# Side-chain swaps in a nanobody modelled against a bacterial YdhG-like protein

The target is a bacterial YdhG-like domain-containing protein.

Target sequence: MPSKNTPPATVDEYIAQLPENVQQIMTKIRAVIKEAAPMAEEKISYGMAGYYLNGGLIWFGGYKKHIGIYPRTAGMVALKEVTAYKGTKGSVHFPLDEPMPYDLIRKIVETRVAENTKT

Starting nanobody, numbered sequentially along the chain: QVQLVESVGGLVQPGDSLRLSCAASGPTDNIASTAWFRQVPGKEREFVSHIFFDGSTDYADSVEGRFTISRDSAKRTVYLQMNTLAPEDTAAYYCAAAYRVVEDFGEPENYESWGQGTLVTVSS

Predicted complex (target, then binder):
């Protein structure tokens, strides 16, 4: 977990501030996003890893017990697998003490890319 | 850096409604969360409600169902609609902004910018 509101300047720095096991998970999620959205701009936004493609695409952060993925859209909840996970009204939470569903995360990113590239 | 200005509160009767606004100026695009807190003299600030950058909201148990937080992004303003007001809602109300997403959104120390506060009095 990030400590003491230290503001990382890059996603590399953000991930490096997290516990080692979380770093490995975050690095894999980052790779999934880059594969599914190779044209997206990566930067720190809202204190976490942010991706932009025709506006905000996806944000993800490592927390004490879960990975949070933002935003939660109608397109995402149409992926039935997403409904198996808790979250806030604006996020989906993937518990750190369960296998991380990288294939579902890829589908989420693909859905967001489709939403942001439709006219 | 963001400056927050609350609307004028007021004196109301039990059961009345009142709407507060929080107008933001400055670099508002960086706001991750806008929240309302309230404080009775001699007590700590108490979380009321917040709205995240993605539009999601949370409420303290004591106000859920009676209060509604909303945002007009074009006006850079967040509102707190307070219905069915009771004497226990009497407090100074503050809006606050955080520039990063945090899980502990009920803790005042996680907010970087604060309004001056506005008094809401519900007669007993």

Every structure here is a model, and every verdict on binding is a prediction drawn from the modelled interface, not a measurement.

## 1. Y99→K

The first mutant replaces the binder's Y99, a CDR3 residue that only grazes target Y46 and G47. Predicted binding is weaker, and the starting design remains the current lead.

The lysine is just as peripheral, but other contacts shift. Binder F53 loses target Y70, binder E103 packs against and hydrogen-bonds to that ring, and binder F52 reaches target T88. The cost may therefore come indirectly, through a change in how the loops sit.

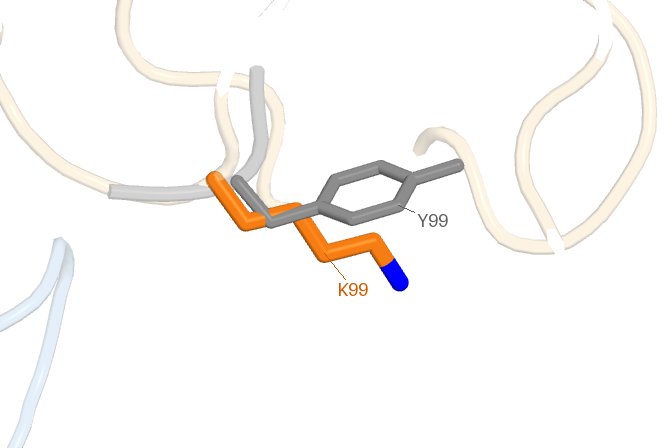
Y99→K, with the old side chain in gray and the new one in orange; target residues, blue in the close-ups, are too distant to appear here. The close-ups each come from a single predicted structure, whose polar contacts are dashed; the description keeps to bonds found in a majority of the models.

## 2. S56→L and Y99→K

The same lysine swap is joined by one at CDR2 residue S56, which rests against target K89. The modelled interface deteriorates sharply, and the pair is discarded.

No reliable binding pose emerges. Because Y99→K alone is less harmful, the leucine appears to add damage in this background, perhaps because it is too bulky or too nonpolar for the site beside K89.

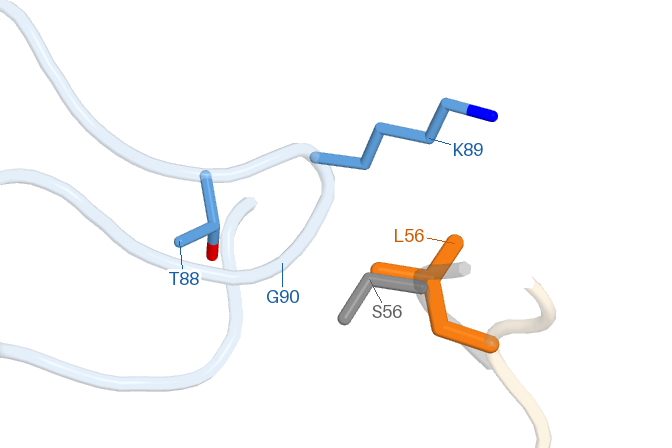
S56→L beside target T88, K89 and G90.

## 3. N30→F

In CDR1, N30 makes only glancing contact with target Y46. A phenylalanine here is predicted to be tolerated, leaving the design about level with the current lead, and it is not adopted.

The new ring also just brushes Y46. Adding an aromatic side chain near a target tyrosine seems to offer little unless the two actually pack.

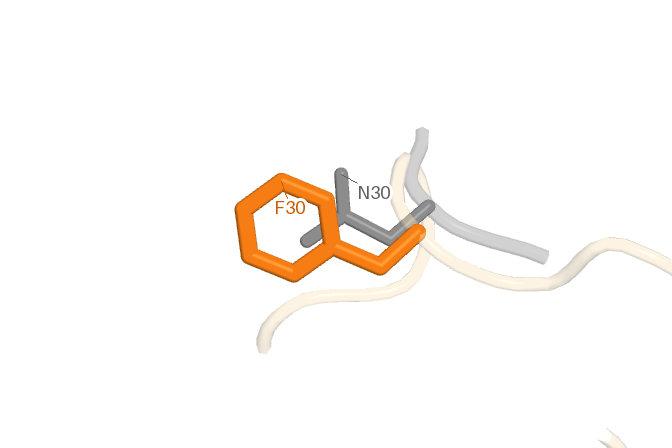
N30→F, with no target residue near enough to be drawn.

## 4. S56→L, Y99→K and E112→D

This mutant again alters S56, next to target K89, and the peripheral Y99. It also shortens E112, a CDR3 residue with no lasting target contact. Predicted binding is much weaker, so the current lead stands.

As with the first two swaps alone, the complex cannot be placed with confidence. E112→D provides no rescue, and its own effect is unknown.

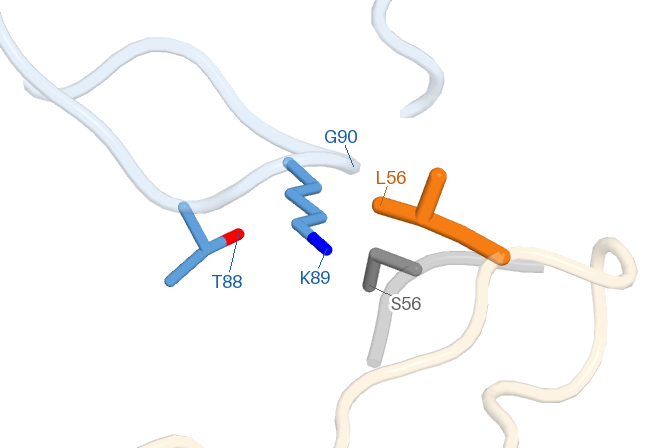
S56→L in the triple mutant, with target T88, K89 and G90.

## 5. F53→L

The CDR2 residue F53 packs against target Y46, M48, W59 and Y70. Exchanging it for leucine is predicted to be severely damaging, and the phenylalanine stays.

This single swap is enough to leave the model without a dependable pose. Leucine is hydrophobic but smaller and not flat, which suggests that this patch of aromatic rings and methionine needs the broad face of a ring.

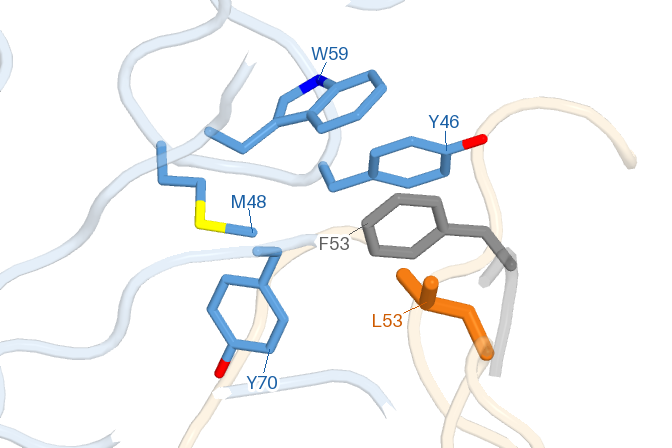
F53→L among target Y46, M48, W59 and Y70.

## 6. V101→P and E103→D

Both swaps lie in CDR3. V101 packs on target M48 and shares a backbone hydrogen bond with target Y46, while E103 leans on target Y63. The modelled interface improves, and this mutant becomes the current lead.

P101 gives up the bond to Y46 but keeps M48, adds packing on Y70 and hydrogen-bonds through its backbone to Y63. D103 touches target H66 as well as Y63. Elsewhere, binder F52 settles against target Y70 and G90, and binder E64 forms a salt bridge with target K89. Proline may stiffen the loop in a useful shape, and the shorter acid may fit more snugly, but this comparison cannot divide the credit.

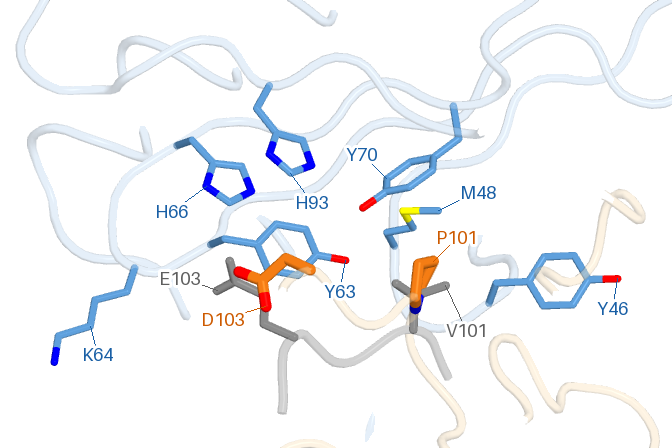
V101→P and E103→D, with target residues including M48, Y63, H66 and Y70.

## 7. A32→I, F52→Y and R100→W

Each CDR receives a larger side chain. In the current lead, A32 packs on target Y46, F52 on Y70 and G90, and R100 on Y63 while hydrogen-bonding to the backbone of G62. The combination is predicted to be highly damaging and is dropped.

The model finds no convincing pose. Crowding at established contacts is plausible, as is loss of the arginine's hydrogen bond, but no one swap can be blamed.

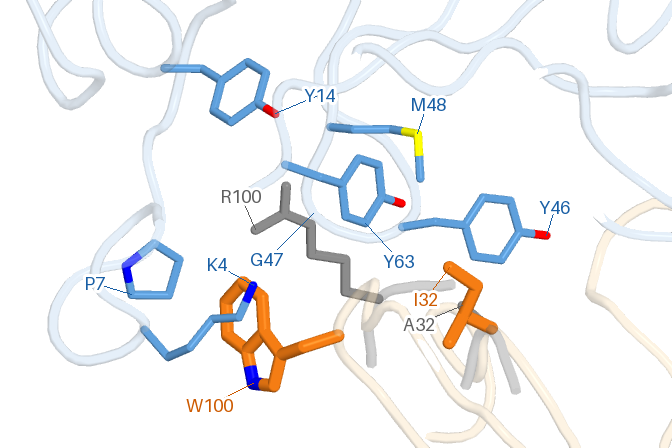
R100→W and A32→I, with target residues including Y14, Y46, M48 and Y63.

## 8. D54→L

In the current lead, the CDR2 residue D54 lies at the fringe of target P71 and G90. Predicted binding is stronger with leucine, and the swap is carried forward.

L54 packs against target W59 and P71, extending the hydrophobic contact made by its neighbour F53. Tryptophan and proline rings probably suit a run of nonpolar carbons better than a short, charged carboxylate.

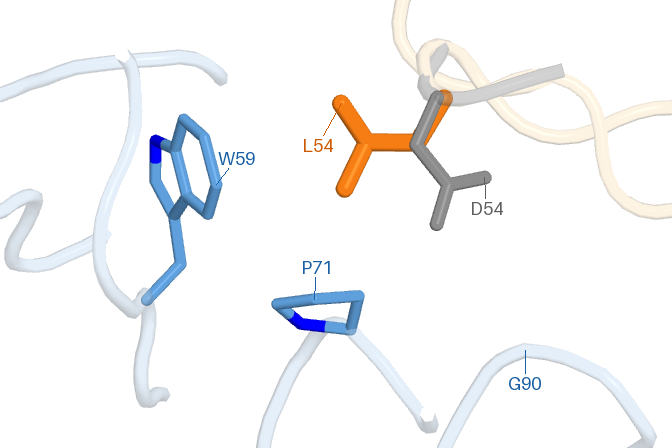
D54→L near target W59, P71 and G90.

## 9. P101→I and D103→T

P101 packs on target M48 and Y70, with a backbone hydrogen bond to Y63. D103 now touches target Y63, H66 and H93 and hydrogen-bonds to H66 and Y70. With both replaced, the modelled interface deteriorates greatly, and the current lead is kept.

I101 retains the proline's contacts and adds packing and a backbone bond with Y46. T103 keeps the aspartate's packing but loses its hydrogen bonds. Binder F52 also leaves target G90, and binder F53 leaves target M48. The gains at 101 apparently fail to offset these losses, though the two swaps cannot be judged separately.

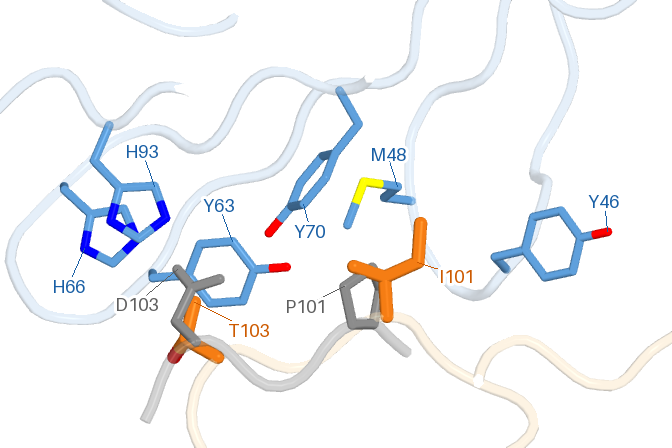
P101→I and D103→T, with target Y46, M48, Y63, H66, Y70 and H93.

## 10. D58→K, Y99→H and D103→L

D58, in CDR2, skims target T88 and K89, and Y99 skims Y46 and G47. D103 is the hydrogen-bonding partner of target H66 and Y70. Predicted binding is far weaker, and none of the swaps is retained.

No trustworthy pose remains. Leucine cannot supply the aspartate's hydrogen bonds, and a lysine at 58 might repel target K89, but both explanations are conjecture.

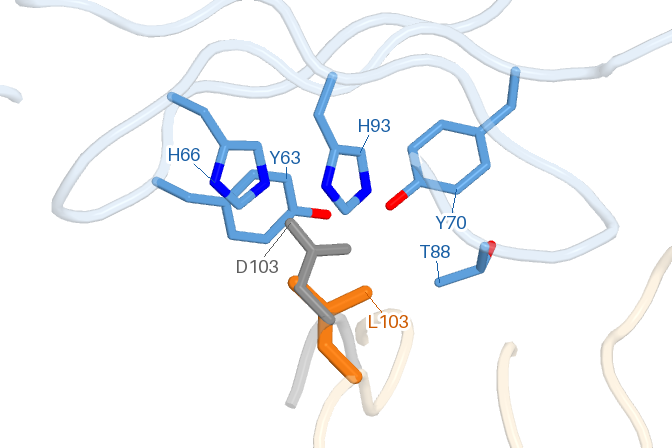
D103→L, with target Y63, H66, Y70, T88 and H93.

## 11. I31→V, T34→W and D103→E

Two CDR1 swaps accompany a lengthening of the acid at 103, which sits among target Y63, H66, Y70 and H93. I31 has slight contact with target Y46, and T34 has no consistent partner. This mutant is predicted to be damaging and does not displace the current lead.

The CDR1 contacts are essentially unchanged. E103 keeps the hydrogen bonds to H66 and Y70 and adds one to H93, but no longer packs on H66. An extra hydrogen bond is thus no guarantee of a better design.

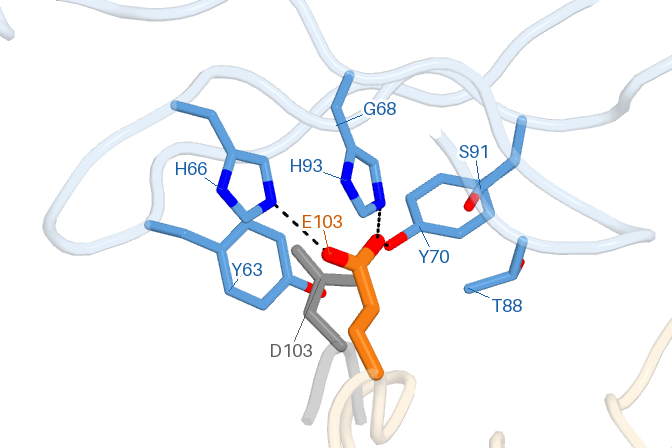
D103→E, with target residues including Y63, H66, Y70 and H93.

## 12. N30→L, F53→L and Y99→L

Leucine replaces N30 and Y99, both at the margin of target Y46, along with F53, which here packs on Y46, M48 and W59. The modelled interface deteriorates drastically, and the mutant is set aside.

Its pose is unresolved. F53→L had the same effect alone in the starting design, so losing that ring is the likeliest cause.

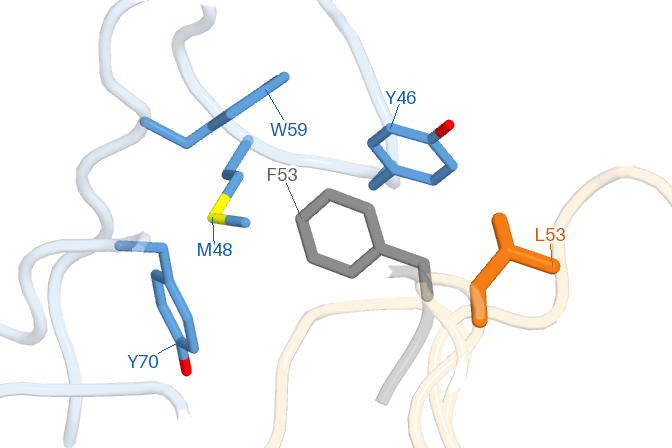
F53→L in the triple mutant, with target Y46, M48, W59 and Y70.

## 13. D103→E

Only D103 changes here, the residue that packs on target Y63, H66 and H93 and hydrogen-bonds to H66 and Y70. Predicted binding is weaker, so aspartate is retained.

Glutamate preserves the packing and the bond to H66, but trades the bond to Y70 for one to H93. Mutant 11 kept the Y70 bond and also fell behind, so that trade may not be the whole explanation. With charge unchanged, the extra length and flexibility probably make a poorer fit.

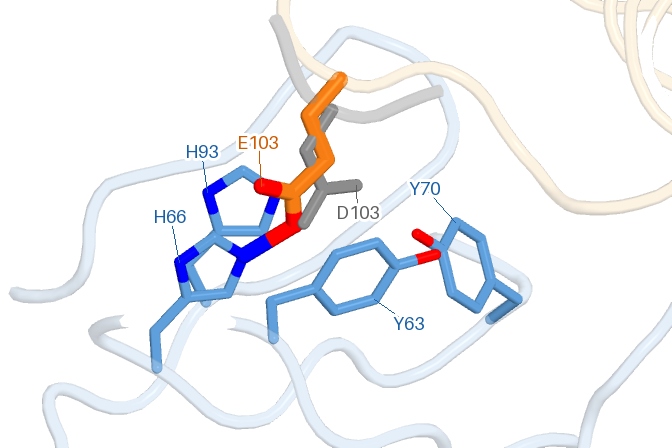
D103→E alone, with target Y63, H66, Y70 and H93.

## 14. F53→H, L54→V and S56→D

These swaps all fall in CDR2. F53 contacts target Y46, M48 and W59, L54 contacts W59 and P71, and S56 lightly touches K89 and G90. Together they are predicted to be very damaging, leaving the current lead in place.

The model yields no credible pose. Histidine is smaller and more polar than phenylalanine, and valine is shorter than leucine, so the hydrophobic contact may be eroded at both positions. The share due to S56→D is unknown.

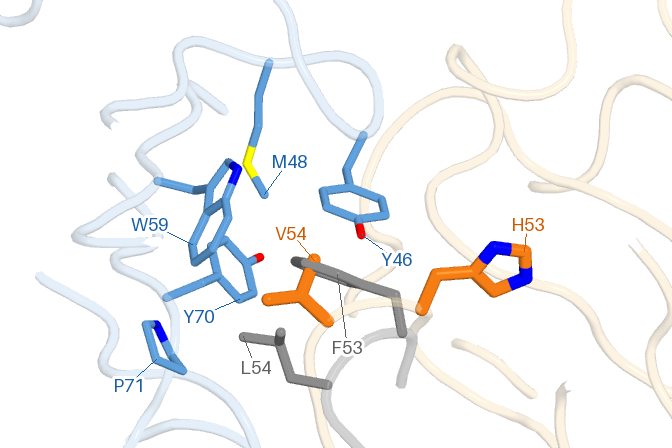
F53→H and L54→V, with target Y46, M48, W59, Y70 and P71.

## 15. L54→K, Y99→G and E109→A

L54 packs on target W59 and P71, Y99 hardly reaches target Y46 and G47, and E109 in CDR3 has no regular target contact. The three swaps are predicted to be advantageous together, and the mutant takes over as the current lead.

K54 keeps both of leucine's contacts, presumably through the nonpolar stem of its side chain. G99 forms a backbone hydrogen bond with target G47, while A109 stays clear of the target. In addition, binder N30 hydrogen-bonds to the backbone of target Y46, binder R100 packs on G47, and binder F53 regains Y70. Glycine may allow a closer backbone approach than tyrosine or lysine does, although none of these swaps is tested alone.

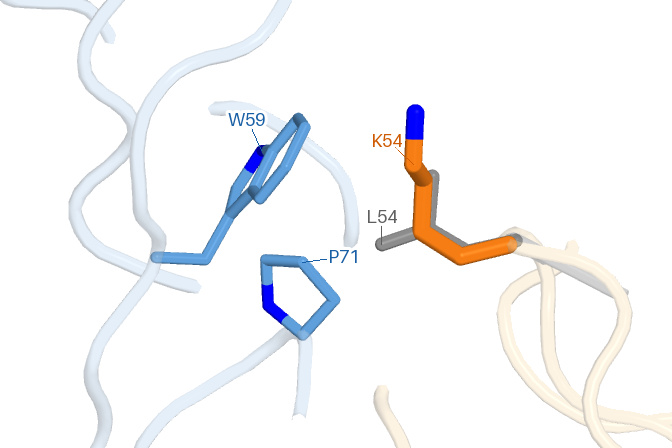
L54→K against target W59 and P71.

## The resulting design and the target's preferences

Mutant 15 is the best design overall. It differs from the start by D54→K, Y99→G, V101→P, E103→D and E109→A. Its predicted binding is much stronger than that of the starting nanobody, and its interface is modelled with confidence.

Final sequence: QVQLVESVGGLVQPGDSLRLSCAASGPTDNIASTAWFRQVPGKEREFVSHIFFKGSTDYADSVEGRFTISRDSAKRTVYLQMNTLAPEDTAAYYCAAAGRPVDDFGEPANYESWGQGTLVTVSS

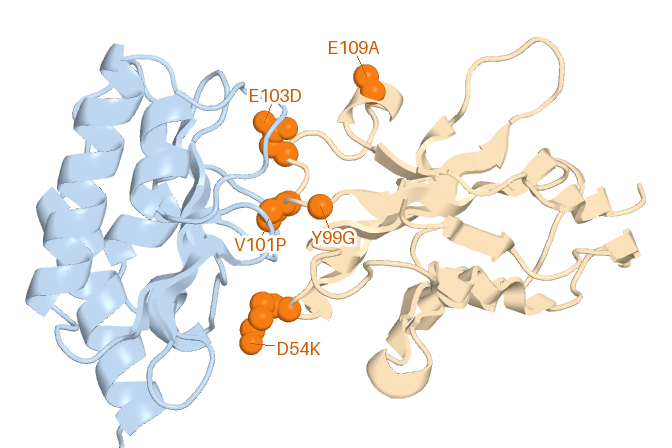
The whole final complex, with the target in pale blue, the binder in pale orange and the side chains that differ from the start as orange spheres.

The predictions favor a binder that covers the target's Y46, M48, W59 and Y70 with phenylalanine at position 53, flanked by F52 against Y70 and G90. Position 54 suits a side chain with enough nonpolar length to lie on target W59 and P71, as leucine and lysine do.

In CDR3, the favored arrangement has G99 bonded to the backbone of target G47, R100 against G47, G62 and Y63, and P101 on M48 and Y70. The support for glycine and proline comes from combined swaps. Position 103 prefers the short acid aspartate beside target Y63 and H66, although its hydrogen bonds vary between models. Binder N30 and A32 at target Y46, T57 at K89 and F105 at T88 complete the interface.

The clearest changes to avoid are leucine at 53, glutamate at 103 and lysine at 99. Leucine at 56, uncharged residues at 103 and added bulk at 32, 52 and 100 are also suspect, though each appears only alongside other swaps.